Interviewer: The target is acetolactate synthase from a Planctomycetota bacterium, possibly a single domain of it: MTMMHTITVVLDAQAATIQRLLGVVRRRGFELMRLDVSRTCSDGLFQARLRVRGSRRAETLIRQIANIVEVQQVALIQAASIRAA

The starting binder is a nanobody, numbered sequentially along its chain: EVQLQASGGGLVQAGGSLRLSCAASGSTSSIYAMAWYRQSPGKERELVAKSLNGGTYYADSVKGRFTISNDAAKNTVDLQMNSLKPEDTAVYYCNARLRGSLSTGVAAYAVWGQGTQVTVSS

The predicted pose of the binder on its target:
């Protein structure tokens, strides 16, 4: 079943960092649907939000992202916080 | 949960050396990377050196002069800084990356130590 996922990533702001992130997404078989990146001048970090589509489990993708040298944080945004009673 | 304690900063003449040390305490079994960052006034914080799963990574500006080393048994990471230059003057921060909690969807997150000032006079 193909599913849509939203992933947040905080990364060091270096020239190749976004390319490395997107390389992992592609190699794990996910299609990039949206990428938003912002940079805070004082902390030297990219704040990235990805929307990806794929049939594989998103948990495996976020574990691979967590092994990137420049990554500080990676999380899967869950709709459950909106649905929680 | 995890606290980081950095030490070893100070004032040194150009060409001199300093050794920074960072010790992690608390629930340290989740730590899988430790690093040093620095920030000079008016500049963004930048990675200086990182130890991740037995690999080491350095900023180009410090390669050959700085050495990161870690003691996995004690969850400490040191930064030996040799051939210091005035442009190395900055606040240096220790950083650790931890595996996250299963129930939250967080695969990794970082904790930061307090900064230690390094000043290199010409």
């Amino acid at each position: 079943m193909t599913m849509m996922h939203t992933i947040t990533v905080v990364l060091d702001a270096q020239a190749a960092t976004i390319q490395r992130l997107l390389g992992v997404v592609r190699r794990r078989g996910f299609e990039l649907m949206r990428l938003d990146v912002s940079r805070t001048c004082s902390d030297g970090l990219f704040q990235a939000r990805l929307r990806v589509r794929g049939s594989r489990r998103a948990e495996t993708l976020i574990r691979q992202i967590a092994n990137i040298v420049e990554v500080q944080q990676v999380a899967l945004i869950q709709a459950a916080s909106i649905r929680a009673a | 949960e995890v606290q980081l304690q950095a030490s070893g900063g100070g004032l040194v003449q150009a060409g001199g050396s300093l050794r920074l040390s960072c010790a992690a305490s608390g629930s340290t079994s989740s730590i899988y990377a430790m690093a040093w960052y620095r920030q000079s006034p008016g500049k963004e914080r930048e990675l200086v050196a990182k130890s991740l799963n037995g690999g080491t990574y350095y900023a180009d500006s410090v390669k050959g002069r700085f050495t990161i080393s870690n003691d996995a048994a004690k969850n400490t990471v040191d930064l030996q800084m040799n051939s210091l230059k005035p442009e190395d003057t900055a606040v240096y921060y220790c950083n650790a990356r931890l595996r996250g909690s299963l129930s939250t969807g967080v695969a990794a997150y970082a904790v930061w130590g307090q900064g230690t000032q390094v000043t290199v006079s010409s």

Where does it sit?

Designer: Against the target's Q72 to L76 strand, the helix carrying I62 and A66, and the V69 loop between them. CDR3 pairs with the strand, CDR1 meets the helix and CDR2 covers the loop, while framework residues reach the target's D12 and R39. Every structure and every gain, loss or tie here is computed, not measured.

Interviewer: What does A110P do in CDR3?

Designer: It is predicted to strengthen binding. Alanine makes a backbone hydrogen bond with the target's Q72. Proline, having no amide hydrogen, gives that up but rests against both Q72 and Q73. The wider contact and a stiffer loop may outweigh the loss. This mutant becomes the running best.

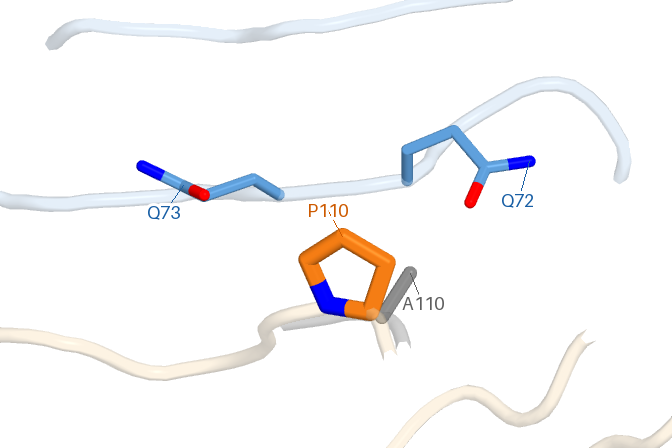
A110P beside the target's Q72 and Q73, with the old side chain gray, the new one orange and target residues blue. Here and below, any dashes link polar atoms that lie close in one sampled model; the text goes by what most predictions agree on, which may be fewer bonds.

Interviewer: And A108Y, in the same loop?

Designer: Predicted binding weakens sharply. Tyrosine keeps the backbone bond to the target's V74 and adds side-chain contact with I62, R63, A66 and V74. However, the binder's A107 leaves the target's I62, and two framework contacts go. The ring may be hard to accommodate among its present neighbours.

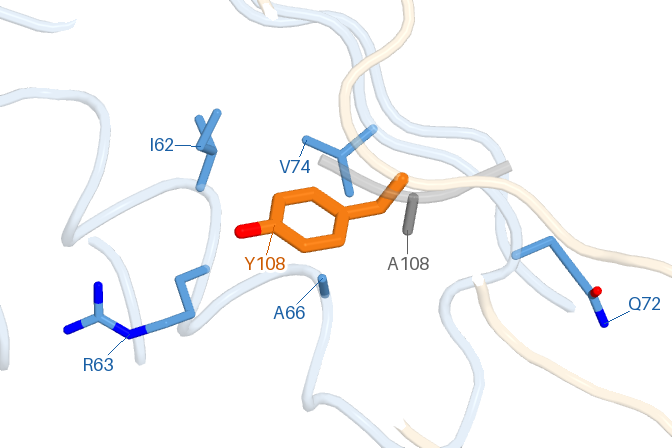
A108Y with the target's I62, R63, A66, Q72 and V74.

Interviewer: What about Y32T in CDR1, with R97Q and L98I in CDR3?

Designer: Together they are predicted to weaken binding. Threonine loses tyrosine's hydrogen bond to the target's A66 backbone. Arginine bonds to the target backbone at A66, I68, V69 and V71, whereas the shorter glutamine reaches only A66 and V71. Neither residue at 98 has a lasting contact. No single mutation can be blamed.

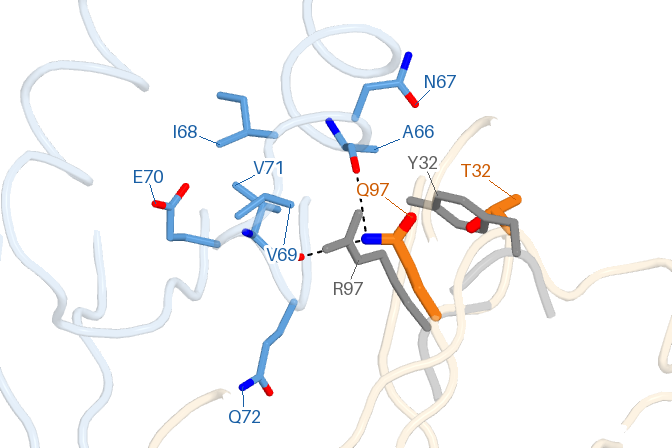
R97Q and Y32T near the target's A66 to Q72 stretch.

Interviewer: Does V106I in CDR3 matter?

Designer: Predicted binding is essentially unchanged. Both side chains only graze the target's V74 and A75, so the extra carbon finds little to do. Valine stays.

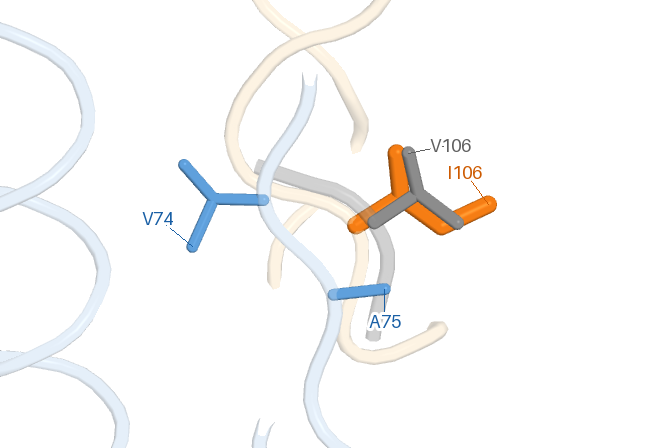
V106I next to the target's V74 and A75.

Interviewer: How does L52N fare in CDR2?

Designer: It is predicted to weaken binding greatly. Leucine lies against the target's V69, while asparagine finds no stable partner, and the binder's R97 loses its bonds to the target's A66 and I68. A polar amide is probably poor cover for that hydrophobic valine.

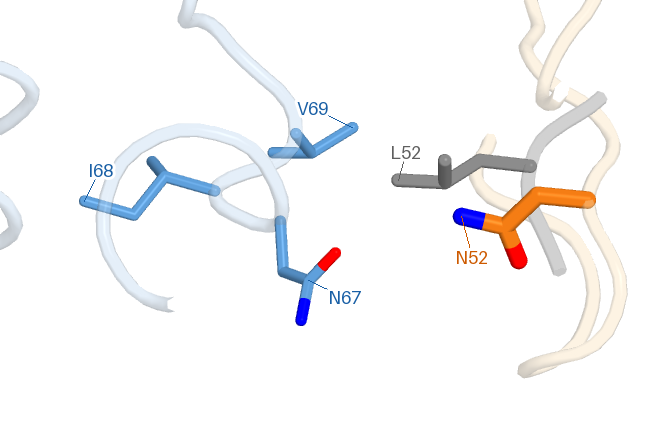
L52N with the target's N67, I68 and V69.

Interviewer: Suppose K50E in CDR2 joins L102D and P110S in CDR3.

Designer: Expected binding falls steeply, and the mutant cannot be placed reliably on the target. It gives up the lysine that bonds to the target's V69 backbone, a leucine brushing R63, and the proline against Q72 and Q73. Glutamate cannot donate a hydrogen bond as lysine does, but the three effects are not separable.

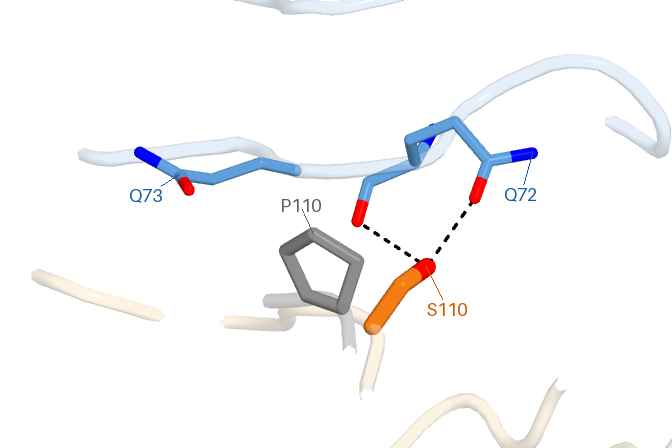
P110S beside the target's Q72 and Q73.

Interviewer: And Y32R, R97K and V106F together?

Designer: That combination is predicted to weaken binding severely. Arginine at 32 touches the target's A66 without tyrosine's hydrogen bond. Lysine at 97 keeps bonds to A66, I68 and V71 but misses V69, and phenylalanine gains contact with the target's Q73 and A75. These modest shifts don't explain so large a drop.

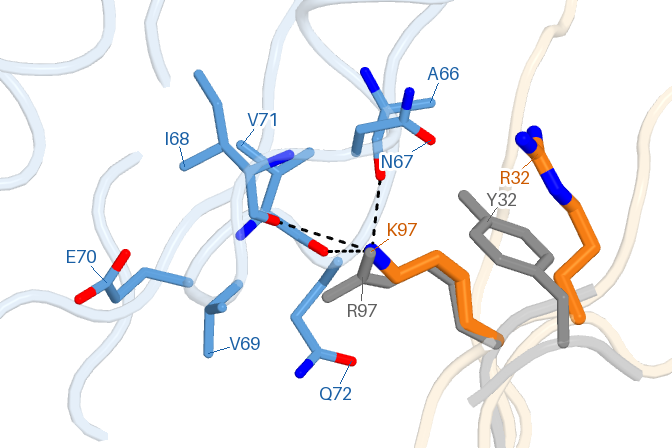
R97K and Y32R along the target's A66 to Q72 stretch.

Interviewer: What happens with R97V alone?

Designer: The prediction hardly moves. All of arginine's hydrogen bonds to the target loop disappear, and valine simply leans on the target's Q72. Perhaps those bonds only just repay the cost of burying a flexible, charged side chain. The running best keeps arginine.

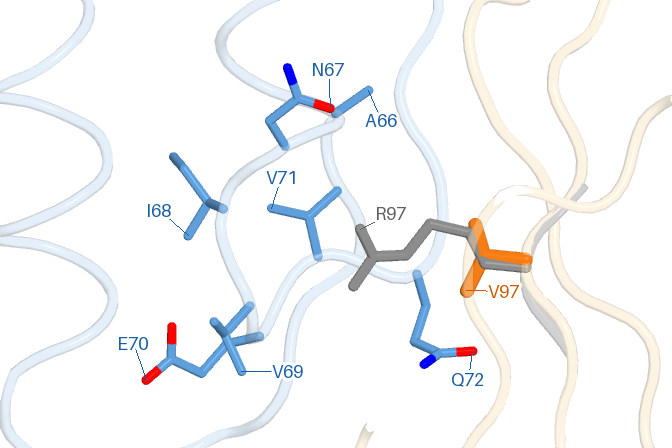
R97V with the target's residues A66 to Q72.

Interviewer: Then what of R97V with V106T and A108Y?

Designer: This mutant is predicted to strengthen binding, and all three mutations enter the running best. Valine meets the target's Q72, threonine meets Q73, and tyrosine nestles against I62, R63, A66 and V74. The binder's K50 gains a bond to the target's V71, and its Y32 switches its bond from A66 to N67.

Alone, A108Y is strongly unfavorable and R97V neutral. Since R97 and Y108 both reach the target's A66, shrinking one may make room for the other, though threonine's share is unknown.

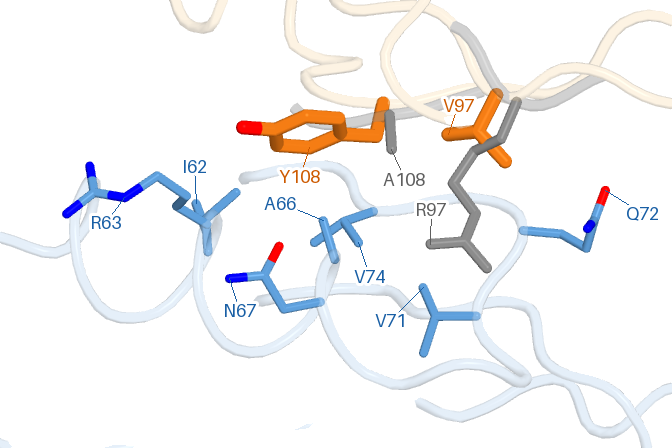
A108Y and R97V among the target's I62, R63, A66, N67, V71, Q72 and V74.

Interviewer: From there, what does K50Q do?

Designer: A large loss of binding is predicted, with no dependable placement of the nanobody. Lysine lies along the target's V69 and bonds to the backbone of V69 and V71. Glutamine, shorter and neutral, probably cannot reproduce that arrangement.

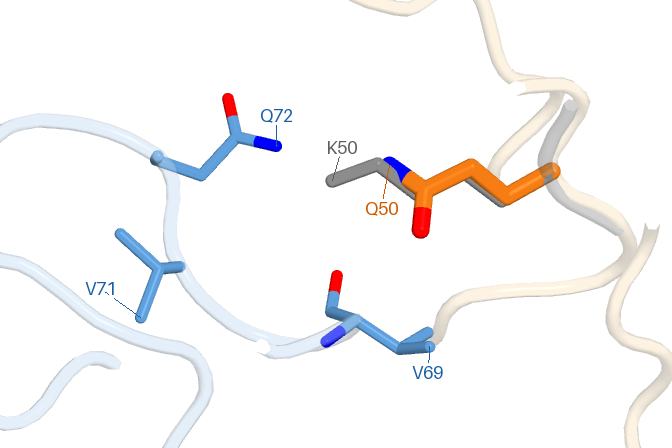
K50Q laid onto the earlier design's pose, near the target's V69, V71 and Q72.

Interviewer: And Y57H, also in CDR2?

Designer: It leaves predicted binding about level. Either ring rests on the target's V69, suggesting that the smaller one covers it adequately. Tyrosine is retained.

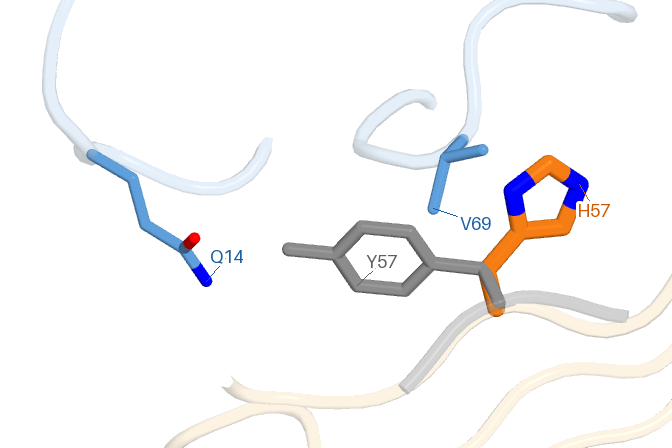
Y57H with the target's Q14 and V69.

Interviewer: How about K50R?

Designer: That is predicted to weaken binding. Arginine keeps the contact and bond with the target's V69 but loses the bond to V71, and the binder's L52 slips off V69. Positive charge alone seems insufficient; lysine's compact tip probably fits better.

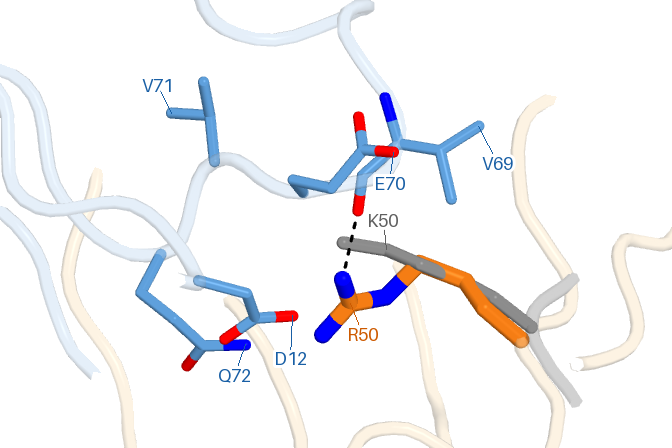
K50R near the target's D12 and V69 to Q72.

Interviewer: What comes of S30N in CDR1 with T106V and Y108S?

Designer: Binding is expected to weaken. Position 30 has no persistent contact either way, and valine gives up threonine's contact with the target's Q73. Serine keeps the backbone pairing with the target's V74 and adds a hydrogen bond there, but abandons the surface formed by I62, R63 and A66. Losing that cover is a plausible cause, though not an isolated one.

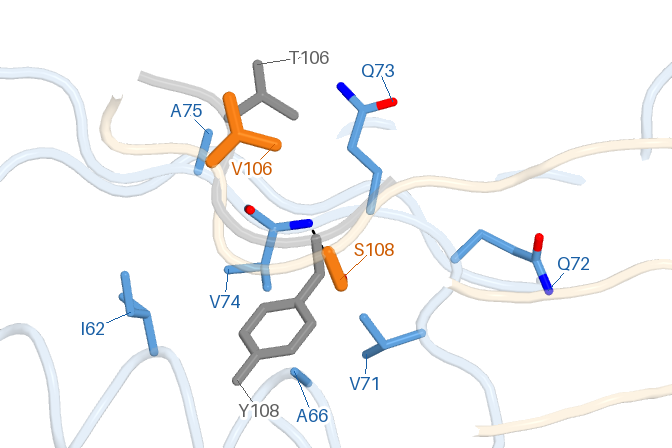
Y108S and T106V with the target's I62, A66 and V71 to A75.

Interviewer: And L102Y, T106S and Y108Q, all in CDR3?

Designer: They are predicted to weaken binding drastically, leaving the pose uncertain. Beforehand, leucine touches the target's E59, I62 and L76, threonine touches Q73, and tyrosine bridges helix and strand. Changing all three may dismantle the cover around the target's I62.

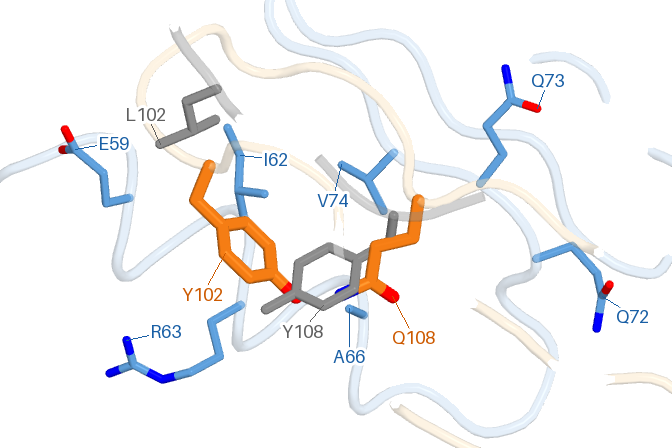
Y108Q and L102Y laid onto the earlier design's pose, with the target's E59, I62, R63, A66 and Q72 to V74.

Interviewer: What does Y32G do?

Designer: Predicted binding drops a long way. Without a side chain, the contact with the target's A66 and the bond to N67 vanish. The nanobody shifts: CDR3 gains backbone bonds to the target's L76 and Q78, while framework Y37 loses the target's D12 and Q72. A side chain at 32 apparently helps hold the orientation.

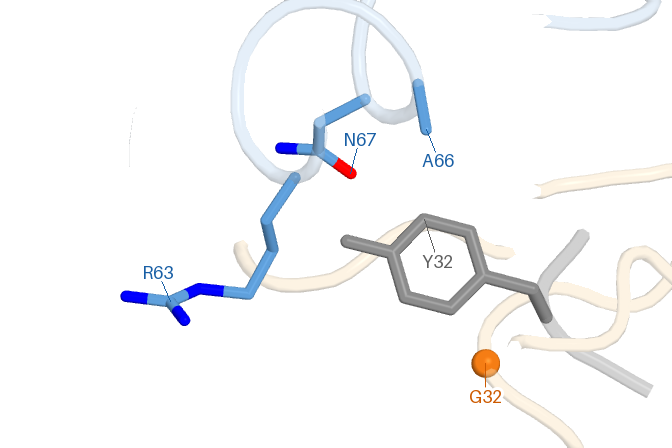
Y32G beside the target's R63, A66 and N67.

Interviewer: Consider N53S in CDR2 with G105D and P110A in CDR3.

Designer: The set is predicted to weaken binding heavily. Serine loses asparagine's bond to the target's N67. Aspartate forms a salt bridge with the target's R63 and touches E59, but glycine's backbone bond to L76 passes to the binder's T106. Alanine regains the backbone bond to the target's Q72, while the binder's N95 and V97 lose that residue. The new bonds seem not to offset the rearrangement.

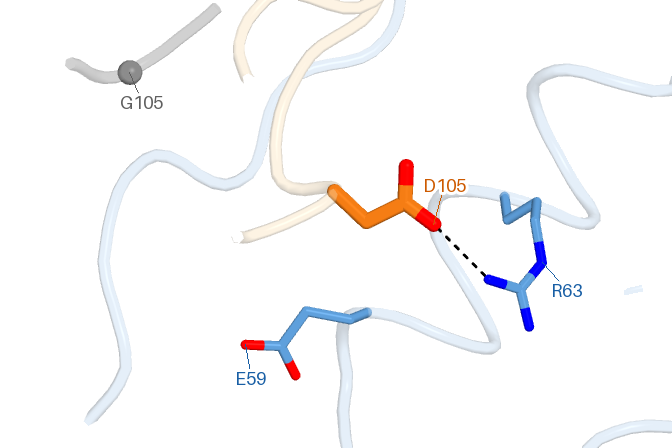
G105D with the target's E59 and R63, the old binder laid onto the new pose.

Interviewer: And Y32K?

Designer: It is predicted to strengthen binding and becomes the running best. Lysine keeps the contact with the target's A66 and the bond to N67, and also lies against N67. Its flexible chain may follow the helix end more closely than a ring. CDR3 adjusts too: T104 gains the target's L76 as L102 leaves it, A107 loses its backbone bond to the target's V74, and R99 approaches the target's like-charged R63. The gain therefore may not be purely local.

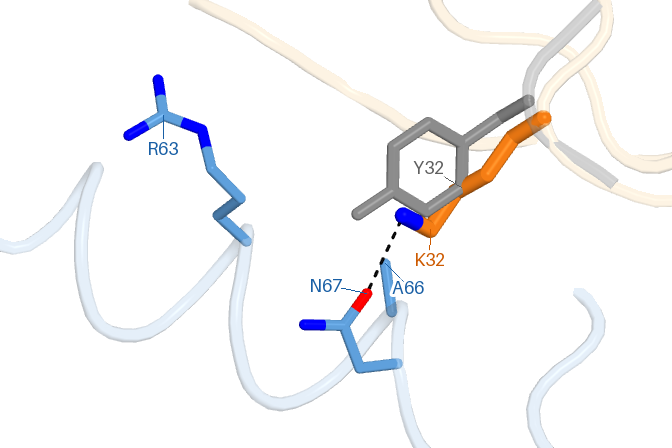
Y32K with the target's R63, A66 and N67.

Interviewer: Which design is best overall?

Designer: That one, carrying Y32K, R97V, V106T, A108Y and A110P. It has a confidently modelled interface and is predicted to bind far more strongly than the start. Its sequence is: EVQLQASGGGLVQAGGSLRLSCAASGSTSSIKAMAWYRQSPGKERELVAKSLNGGTYYADSVKGRFTISNDAAKNTVDLQMNSLKPEDTAVYYCNAVLRGSLSTGTAYYPVWGQGTQVTVSS

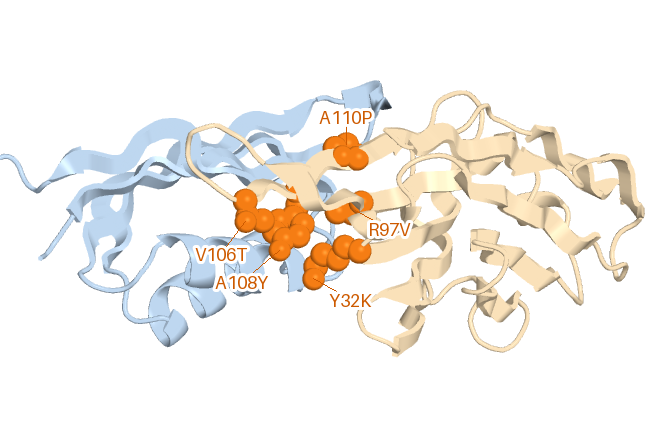
The final complex, with the target pale blue, the binder pale orange and side chains that differ from the start as orange spheres.

Interviewer: So what does this target want from a binder?

Designer: Around the target's V69, the predictions favor lysine at binder position 50 to bond with the backbone, hydrophobic leucine at 52 and a ring at 57. At the target's A66 and N67, they favor a long side chain at 32 that can hydrogen-bond, with lysine ahead of tyrosine.

Along the target strand, they favor proline at 110 against Q72 and backbone pairing from 108 to V74. Tyrosine at 108 covers the neighbouring helix, but is favored only in company with V97 and T106. The binder's Y37, E44 and N95, never varied, supply polar contacts to the target's D12, R39 and Q72.

The predictions argue against replacing K50, even with arginine, against asparagine at 52 or glycine at 32, and against adding tyrosine at 108 on its own while R97 remains.